Q: The target is an endonuclease subunit, with this sequence: MKNNYRIFENNVVIFLKRKNGEILETVIDLQDFQKANEYKGTWYALRDPKSGKFYVYGNLYISKGKRRGIKLHRWLMGEPCGFVIDHINHDTLDNRRVNLRAVKQRANIQNSLKPLKTNKSGFRGVSWDESSNKWRAQISINKKVINLGRFSSKQKAHAVYLKAKKKYHKEGVIS

The starting minibinder is: SPEEILEKQAEKIRKEFKSEAMVRKYKILGNVLISEGATEEQLEAYFKEVLKALRKGASNEDQHEIFQKFLEEIKKENQ

Predicted starting complex, target first:
């Protein structure tokens, strides 16, 4: 990688310089430094318009005129086919292993996301239920949608979603 | 092999400083240098400078600067 960085204890802080001169930081485990450094370009931060949060991106050269976007947290976890890599504490610049979780992707997630194309909540598993004027929490396990309830606060609905997500994952984070 | 040199140098750190955290750190950093194409001679030179600095009570910043210097030199030579 071409980024400036600082090694501190068991962590590496990677500096993410933006075009406006702002410098953001991401933190990774020291054990992941080699993998982060295998990327030969510059890691950069982009704000995701849906969540408003910064994610760390790279741009892999594939061939003449072809490039592939990569995300640092996925890169560190080995870009597992069929898995989504989540940030447990919702800090998308905290890319330490303790904050990363691999979740198996649902078989028809592309098709099931059509009703959720405009997720106004900004939280996974949480949507506005117009009939009740409440936030609905839902989780999909093995192609089955489980209704977790409806709540007046989207934050509470998301907390219930996270609790259910943790419950349906086996103990031990995929390492 | 570079890997054998790394293990030998890591054992020197273990014996002299008695810190498993420091051993783990320098094994990781040594493997980063190997992955960038460090030769046995470059690894030996790195650890020689590291051991000299650690014996003098080098700060975390001093240790970082040593690593950064060697990583950049190795990258430059391998283009």
């Amino acid at each position: 990688m071409k980024n400036n960085y600082r090694i501190f204890e068991n962590n590496v802080v990677i500096f993410l310089k933006r075009k406006n001169g702002e410098i953001l930081e991401t933190v990774i485990d020291l054990q992941d430094f080699q993998k982060a450094n295998e990327y030969k370009g510059t890691w950069y931060a982009l704000r995701d318009p849906k969540s408003g949060k910064f994610y760390v991106y790279g741009n892999l050269y594939i061939s003449k005129g072809k490039r592939r976007g990569i995300k640092l947290h996925r890169w560190l976890m080995g870009e597992p086919c069929g898995f989504v890599i989540d940030h447990i504490n919702h800090d998308t610049l905290d890319n330490r292993r303790v904050n990363l979780r691999a979740v198996k992707q649902r078989a028809n997630i592309q098709n099931s996301l059509k009703p959720l194309k405009t997720n106004k909540s900004g939280f996974r598993g949480v949507s506005w239920d117009e009939s009740s004027n409440k936030w609905r929490a839902q989780i999909s396990i093995n192609k089955k949608v489980i209704n977790l309830g409806r709540f007046s606060s989207k934050q509470k609905a998301h907390a219930v979603y996270l609790k259910a997500k943790k419950k349906y994952h086996k103990e031990g984070v995929i390492s | 092999s570079p890997e054998e040199i790394l293990e030998k140098q890591a054992e020197k750190i273990r014996k002299e400083f008695k810190s498993e955290a420091m051993v783990r750190k320098y094994k990781i950093l040594g493997n980063v240098l190997i992955s960038e194409g460090a030769t046995e001679e470059q690894l030996e030179a790195y650890f020689k400078e590291v051991l000299k600095a650690l014996r003098k009570g080098a700060s975390n910043e001093d240790q970082h600067e040593i690593f950064q210097k060697f990583l950049e030199e190795i990258k430059k030579e391998n283009q």

A: All structures and effects discussed here are computed predictions, untested by experiment.

Q: What do the binder substitutions L29→I, Q63→K and L71→M do?

A: Predicted binding is weaker, so the starting design remains the baseline. L29 in helix 2 grazes target I7, L30 and F33. In helix 4, L71 brushes target Y5 and Q63 has no lasting contact. The candidate cannot be placed reliably on the target, leaving the cause unclear.

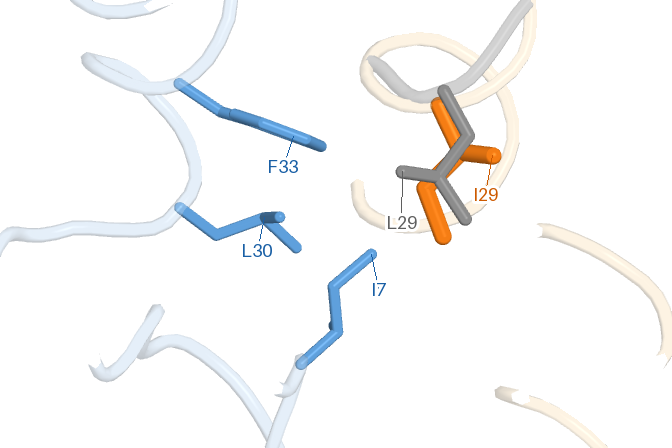
Binder L29→I beside target I7, L30 and F33, with the old side chain gray, the new one orange and target residues blue. In every panel, a dashed line is a polar contact in that particular model; only those that persist from model to model count as bonds in the text.

Q: What about I28→L with E61→D?

A: This pair is predicted to strengthen binding greatly and becomes the baseline. In helix 2, leucine rests against target L30 and Q31, as isoleucine does. In helix 4, E61 hardly reaches target R6, whereas D61 forms a salt bridge with it. The shorter acid may position its charge better, though neither substitution is tried alone.

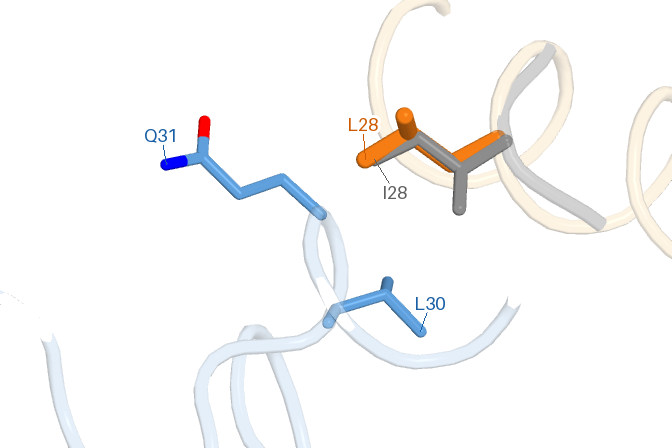
Binder I28→L beside target L30 and Q31.

Q: How do S35→G and H64→V fare?

A: They are expected to hurt badly. S35 in helix 2 lies against target Q34. H64 in helix 4 hydrogen-bonds to the target backbone at Y5 and I7 and leans on Y5 and R6. The new arrangement is uncertain, but valine's side chain cannot make those bonds, and glycine may loosen the helix.

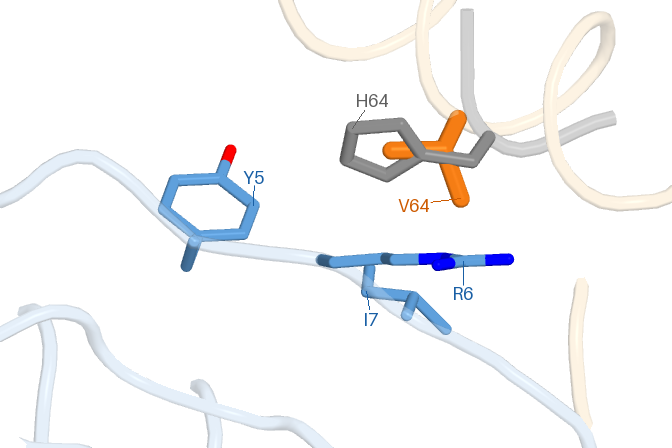
Binder H64→V with target Y5, R6 and I7.

Q: And V32→I, N60→E and Q68→M?

A: The predicted effect is positive, and all three are kept. Position 32 in helix 2 stays against target F33 and Q34. In helix 4, M68 settles onto target Y5, which glutamine only skims. E60 retains the contact with target F8 and adds packing and a backbone hydrogen bond at E9, despite their like charges.

Elsewhere, binder A21 and K25 gain backbone hydrogen bonds to target N10, and K25 meets target E9. Binder S35, E36 and F67 lose contacts with target Q34, N37 and Y5, respectively. A closer fit around the target's E9–N10 loop may outweigh those losses.

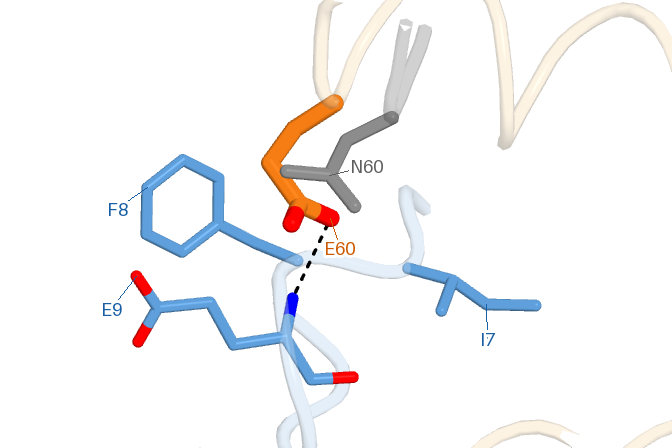
Binder N60→E near target I7, F8 and E9.

Q: What happens with K25→R and L28→Q?

A: Predicted binding is much weaker. In the baseline, these helix 2 residues engage two target patches: K25 meets E9 and N10, and L28 covers L30 and Q31. No dependable bound structure emerges, but polar glutamine may suit target L30 poorly, and arginine may crowd the loop.

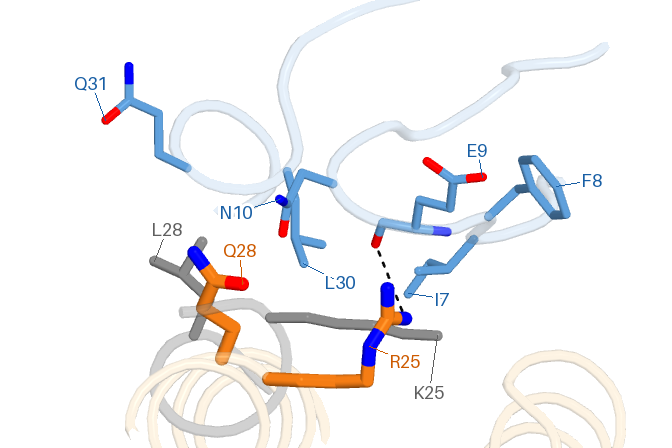
Binder K25→R and L28→Q with target E9, N10, L30 and Q31.

Q: How about A21→S with L29→I?

A: Together they are predicted to boost binding, giving a new baseline. S21 in helix 2 keeps the backbone hydrogen bond to target N10 and adds one through its hydroxyl. I29 stays against target I7 but leaves L30, while binder F67 regains target Y5. The added bond is a plausible contributor. L29→I also appears in an earlier losing candidate, so its own effect is unresolved.

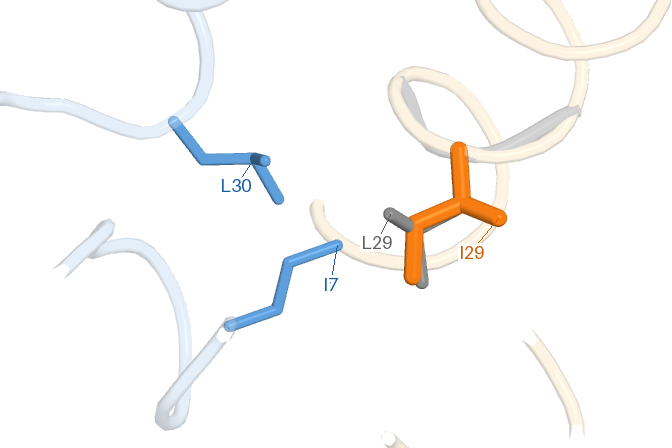
Binder L29→I next to target I7 and L30.

Q: What comes of S21→T and K25→R?

A: The predicted effect is strongly negative, with no trustworthy placement of the binder. S21 and K25 both hydrogen-bond to target N10, and K25 lies along target E9 and L30. Bulkier residues may fit this loop poorly. Both candidates containing R25 lose, though each carries another substitution.

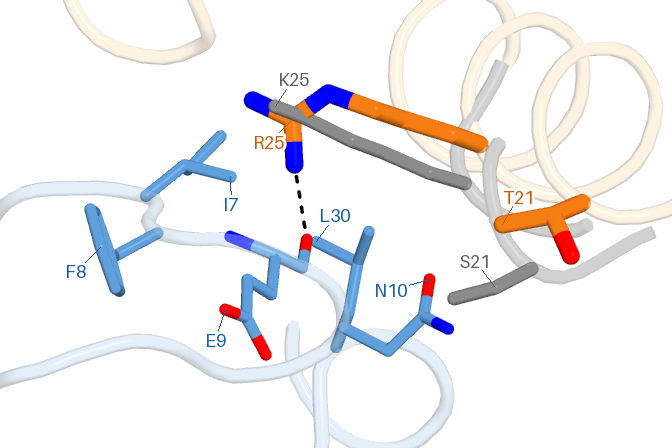
Binder S21→T and K25→R around target E9, N10 and L30.

Q: And H64→Q with E65→Q, both in helix 4?

A: They are predicted to diminish binding sharply. Q64 preserves the hydrogen bonds to the target backbone and the contact with R6, but loses histidine's packing against target Y5, as does binder M68. Neutral Q65 gives up the salt bridge to target R6. The backbone bonds apparently need support from the ring, the charge or both.

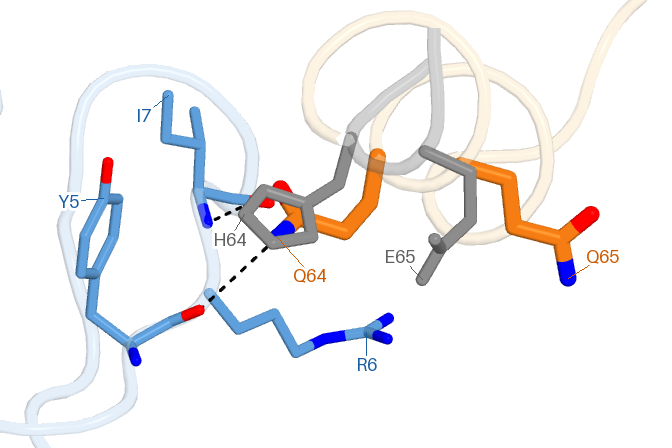
Binder H64→Q and E65→Q beside target Y5, R6 and I7.

Q: What do L28→V and F67→M do?

A: Predicted binding is far weaker. The smaller V28 reaches target L30 but no longer Q31, and binder R24 loses its hydrogen bond to that glutamine. F67 in helix 4 spans target Y5 and I7, while methionine holds only I7. Thinner packing from both helices could explain the drop.

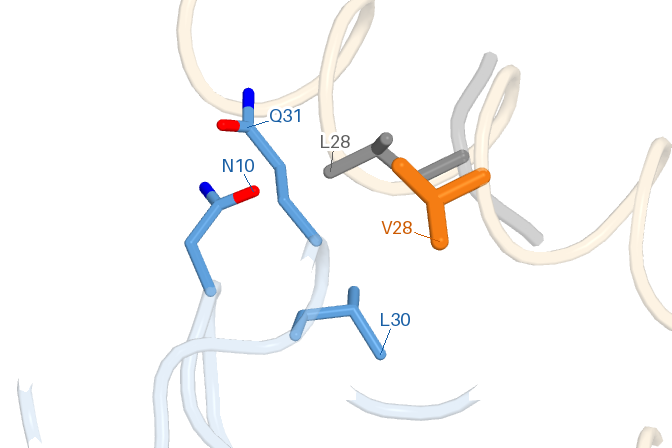
Binder L28→V with target N10, L30 and Q31.

Q: How does a candidate with N31→S, F67→L and L71→I compare?

A: These substitutions are expected to hurt considerably. In helix 2, S31 turns a faint contact with target Q34 into a backbone hydrogen bond, while position 71 remains marginal at target Y5. L67, however, loses target Y5 and scarcely meets I7, making the missing aromatic ring the likeliest cause.

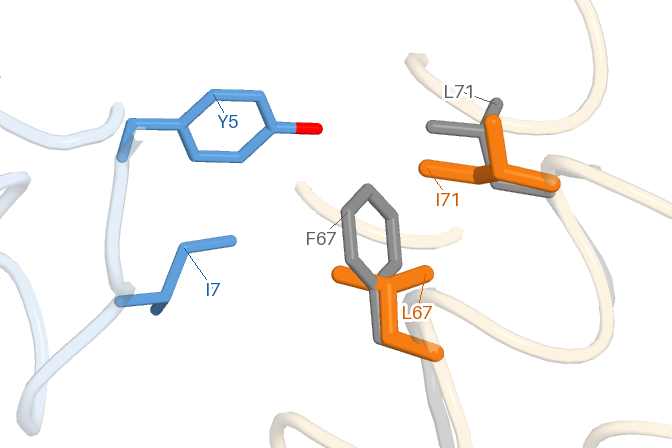
Binder F67→L and L71→I near target Y5 and I7.

Q: What about E60→N and D61→E?

A: Restoring these starting residues is predicted to weaken binding greatly. N60 keeps target F8 and the bond to the E9 backbone, but stops packing against E9. E61 loses the salt bridge to target R6. Relieving the like-charge pairing at position 60 does not seem to compensate.

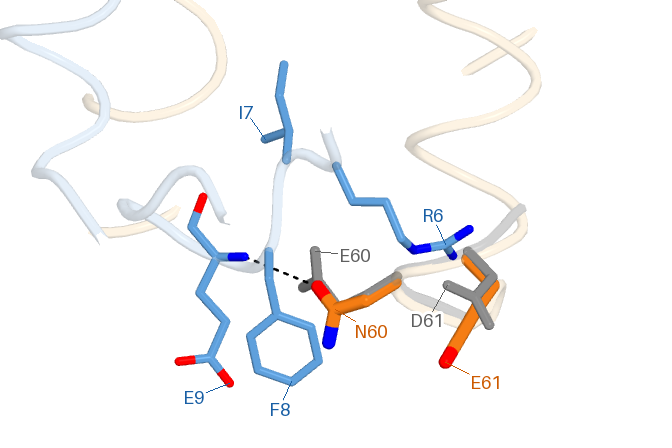
Binder E60→N and D61→E along target R6, I7, F8 and E9.

Q: And I32→M, E36→R and E65→D?

A: The predicted effect is negative, for reasons the contacts do not reveal. Position 32 still sits against target F33 and Q34, position 36 in helix 2 still grazes target N37, and D65 maintains the salt bridge to target R6.

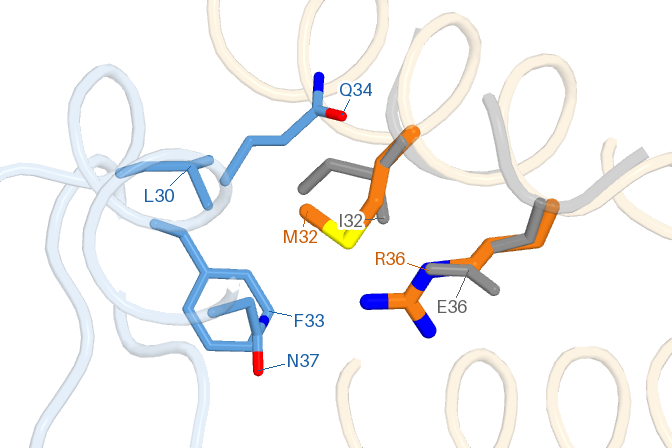
Binder I32→M and E36→R with target L30, F33, Q34 and N37.

Q: What follows from E36→D with F67→L?

A: Predicted binding is much weaker, and the bound geometry is uncertain. E36 has only a glancing contact with target N37, whereas F67 covers target Y5 and I7. This second loss involving L67 again points toward the ring, without isolating it.

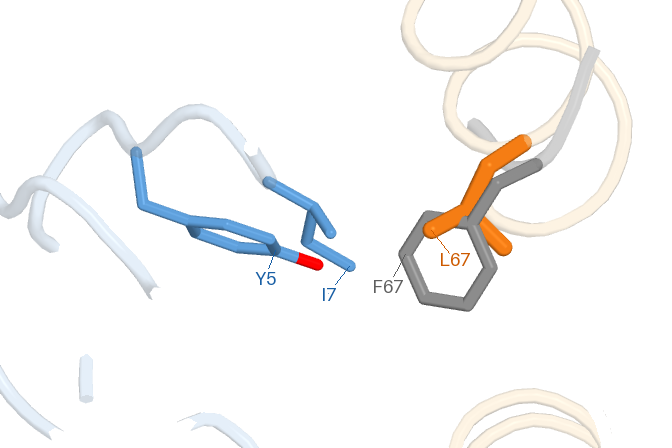
Binder F67→L beside target Y5 and I7.

Q: How do I32→L and E60→K fare?

A: They are predicted to diminish binding severely. I32 fits against target F33 and Q34, and E60 against target F8 and E9. Lysine might seem a natural partner for that glutamate, yet no reliable complex emerges. Either lysine or leucine's different branching could disturb the fit.

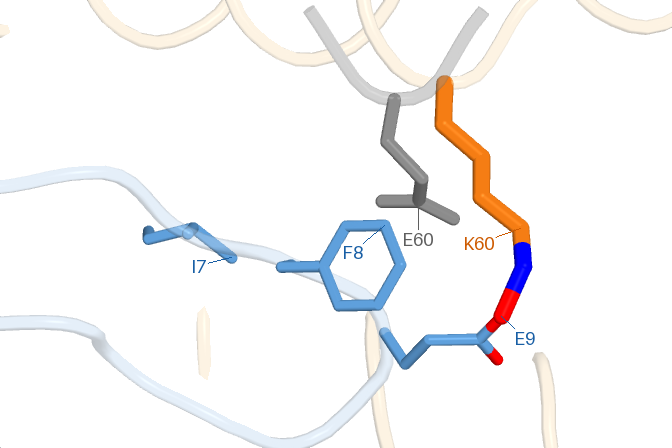
Binder E60→K near target I7, F8 and E9.

Q: What about P2→V and D62→E?

A: Predicted binding is essentially unchanged, and the baseline stays. Neither position 2 in helix 1 nor position 62 in helix 4 makes a persistent target contact before or after, which fits that result.

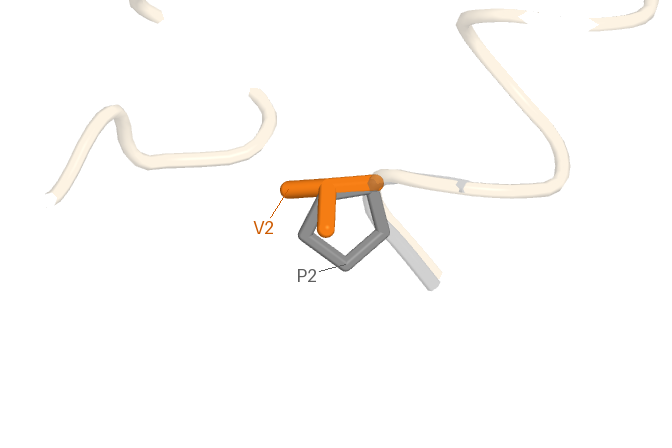
Binder P2→V, with no target residue near enough to draw.

Q: And S35→F, E36→R and E60→D?

A: This combination has a large negative predicted effect. In the baseline, S35 hydrogen-bonds to target Q34, E36 brushes target N37, and E60 engages target F8 and E9. The new contacts are uncertain, but phenylalanine lacks serine's hydroxyl, and aspartate may fall short of the loop.

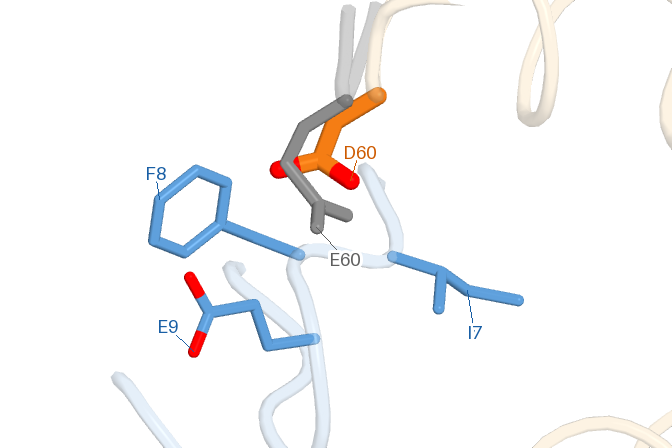
Binder E60→D with target I7, F8 and E9.

Q: What happens with I29→V and L71→A?

A: The pair is expected to hurt substantially. I29 rests on target I7, and L71 lightly meets target Y5. Trimming both could remove hydrophobic support from the interface or the binder's own core, though there is no dependable structure to show it.

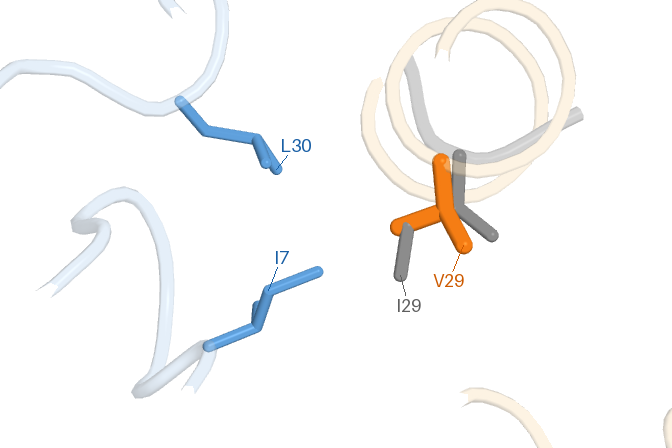
Binder I29→V beside target I7 and L30.

Q: How about L28→F, H64→N and E65→D?

A: Predicted binding is far weaker, with the binder's placement unresolved. Phenylalanine may crowd target L30 and Q31, where leucine fits, and asparagine lacks the ring that H64 lays against target Y5 and R6. D65 preserves the salt bridge to target R6 in an earlier candidate, although that one also loses.

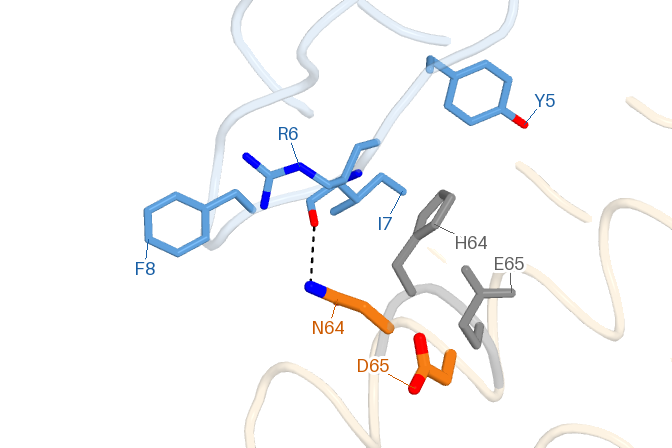
Binder H64→N and E65→D along target Y5, R6, I7 and F8.

Q: Which design comes out best overall?

A: The baseline carrying A21→S, I28→L, L29→I, V32→I, N60→E, E61→D and Q68→M. It has a confidently modelled interface and much stronger predicted binding than the start.

Its sequence is: SPEEILEKQAEKIRKEFKSESMVRKYKLIGNILISEGATEEQLEAYFKEVLKALRKGASEDDQHEIFMKFLEEIKKENQ

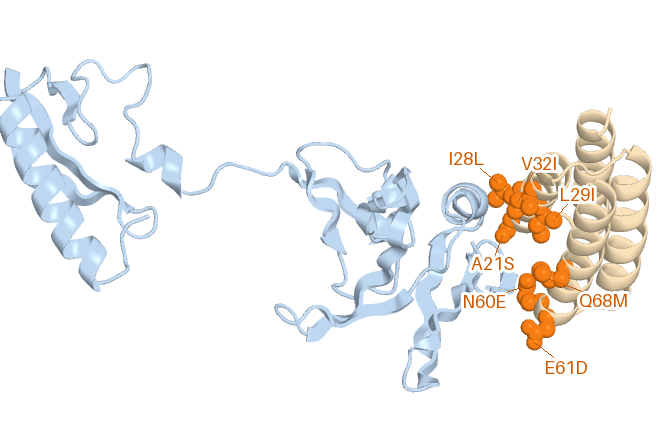
The whole final complex, with the target pale blue, the binder pale orange and side chains that differ from the start as orange spheres.

Q: What does this target want from a binder?

A: Along helix 4, the predictions favor histidine at 64 to bond with the target strand's backbone and pack against it, phenylalanine at 67 over target Y5 and I7, and methionine at 68 on that same tyrosine. They also favor the acids D61 and E65 paired with target R6, and E60 against target F8 and E9.

Along helix 2, they favor closely fitted aliphatic side chains: L28 on target L30 and Q31, I29 on target I7, and I32 on target F33 and Q34. Polar residues border these, with S21 and K25 at the target's E9–N10 loop, R24 at target Q31, and S35 at target Q34.

Because the substitutions come in groups, each preference is an inference. Still, the predictions argue against removing the rings at 64 and 67, giving up salt bridges to target R6, enlarging 21 or 25, replacing leucine at 28, or choosing residue 60 by charge alone.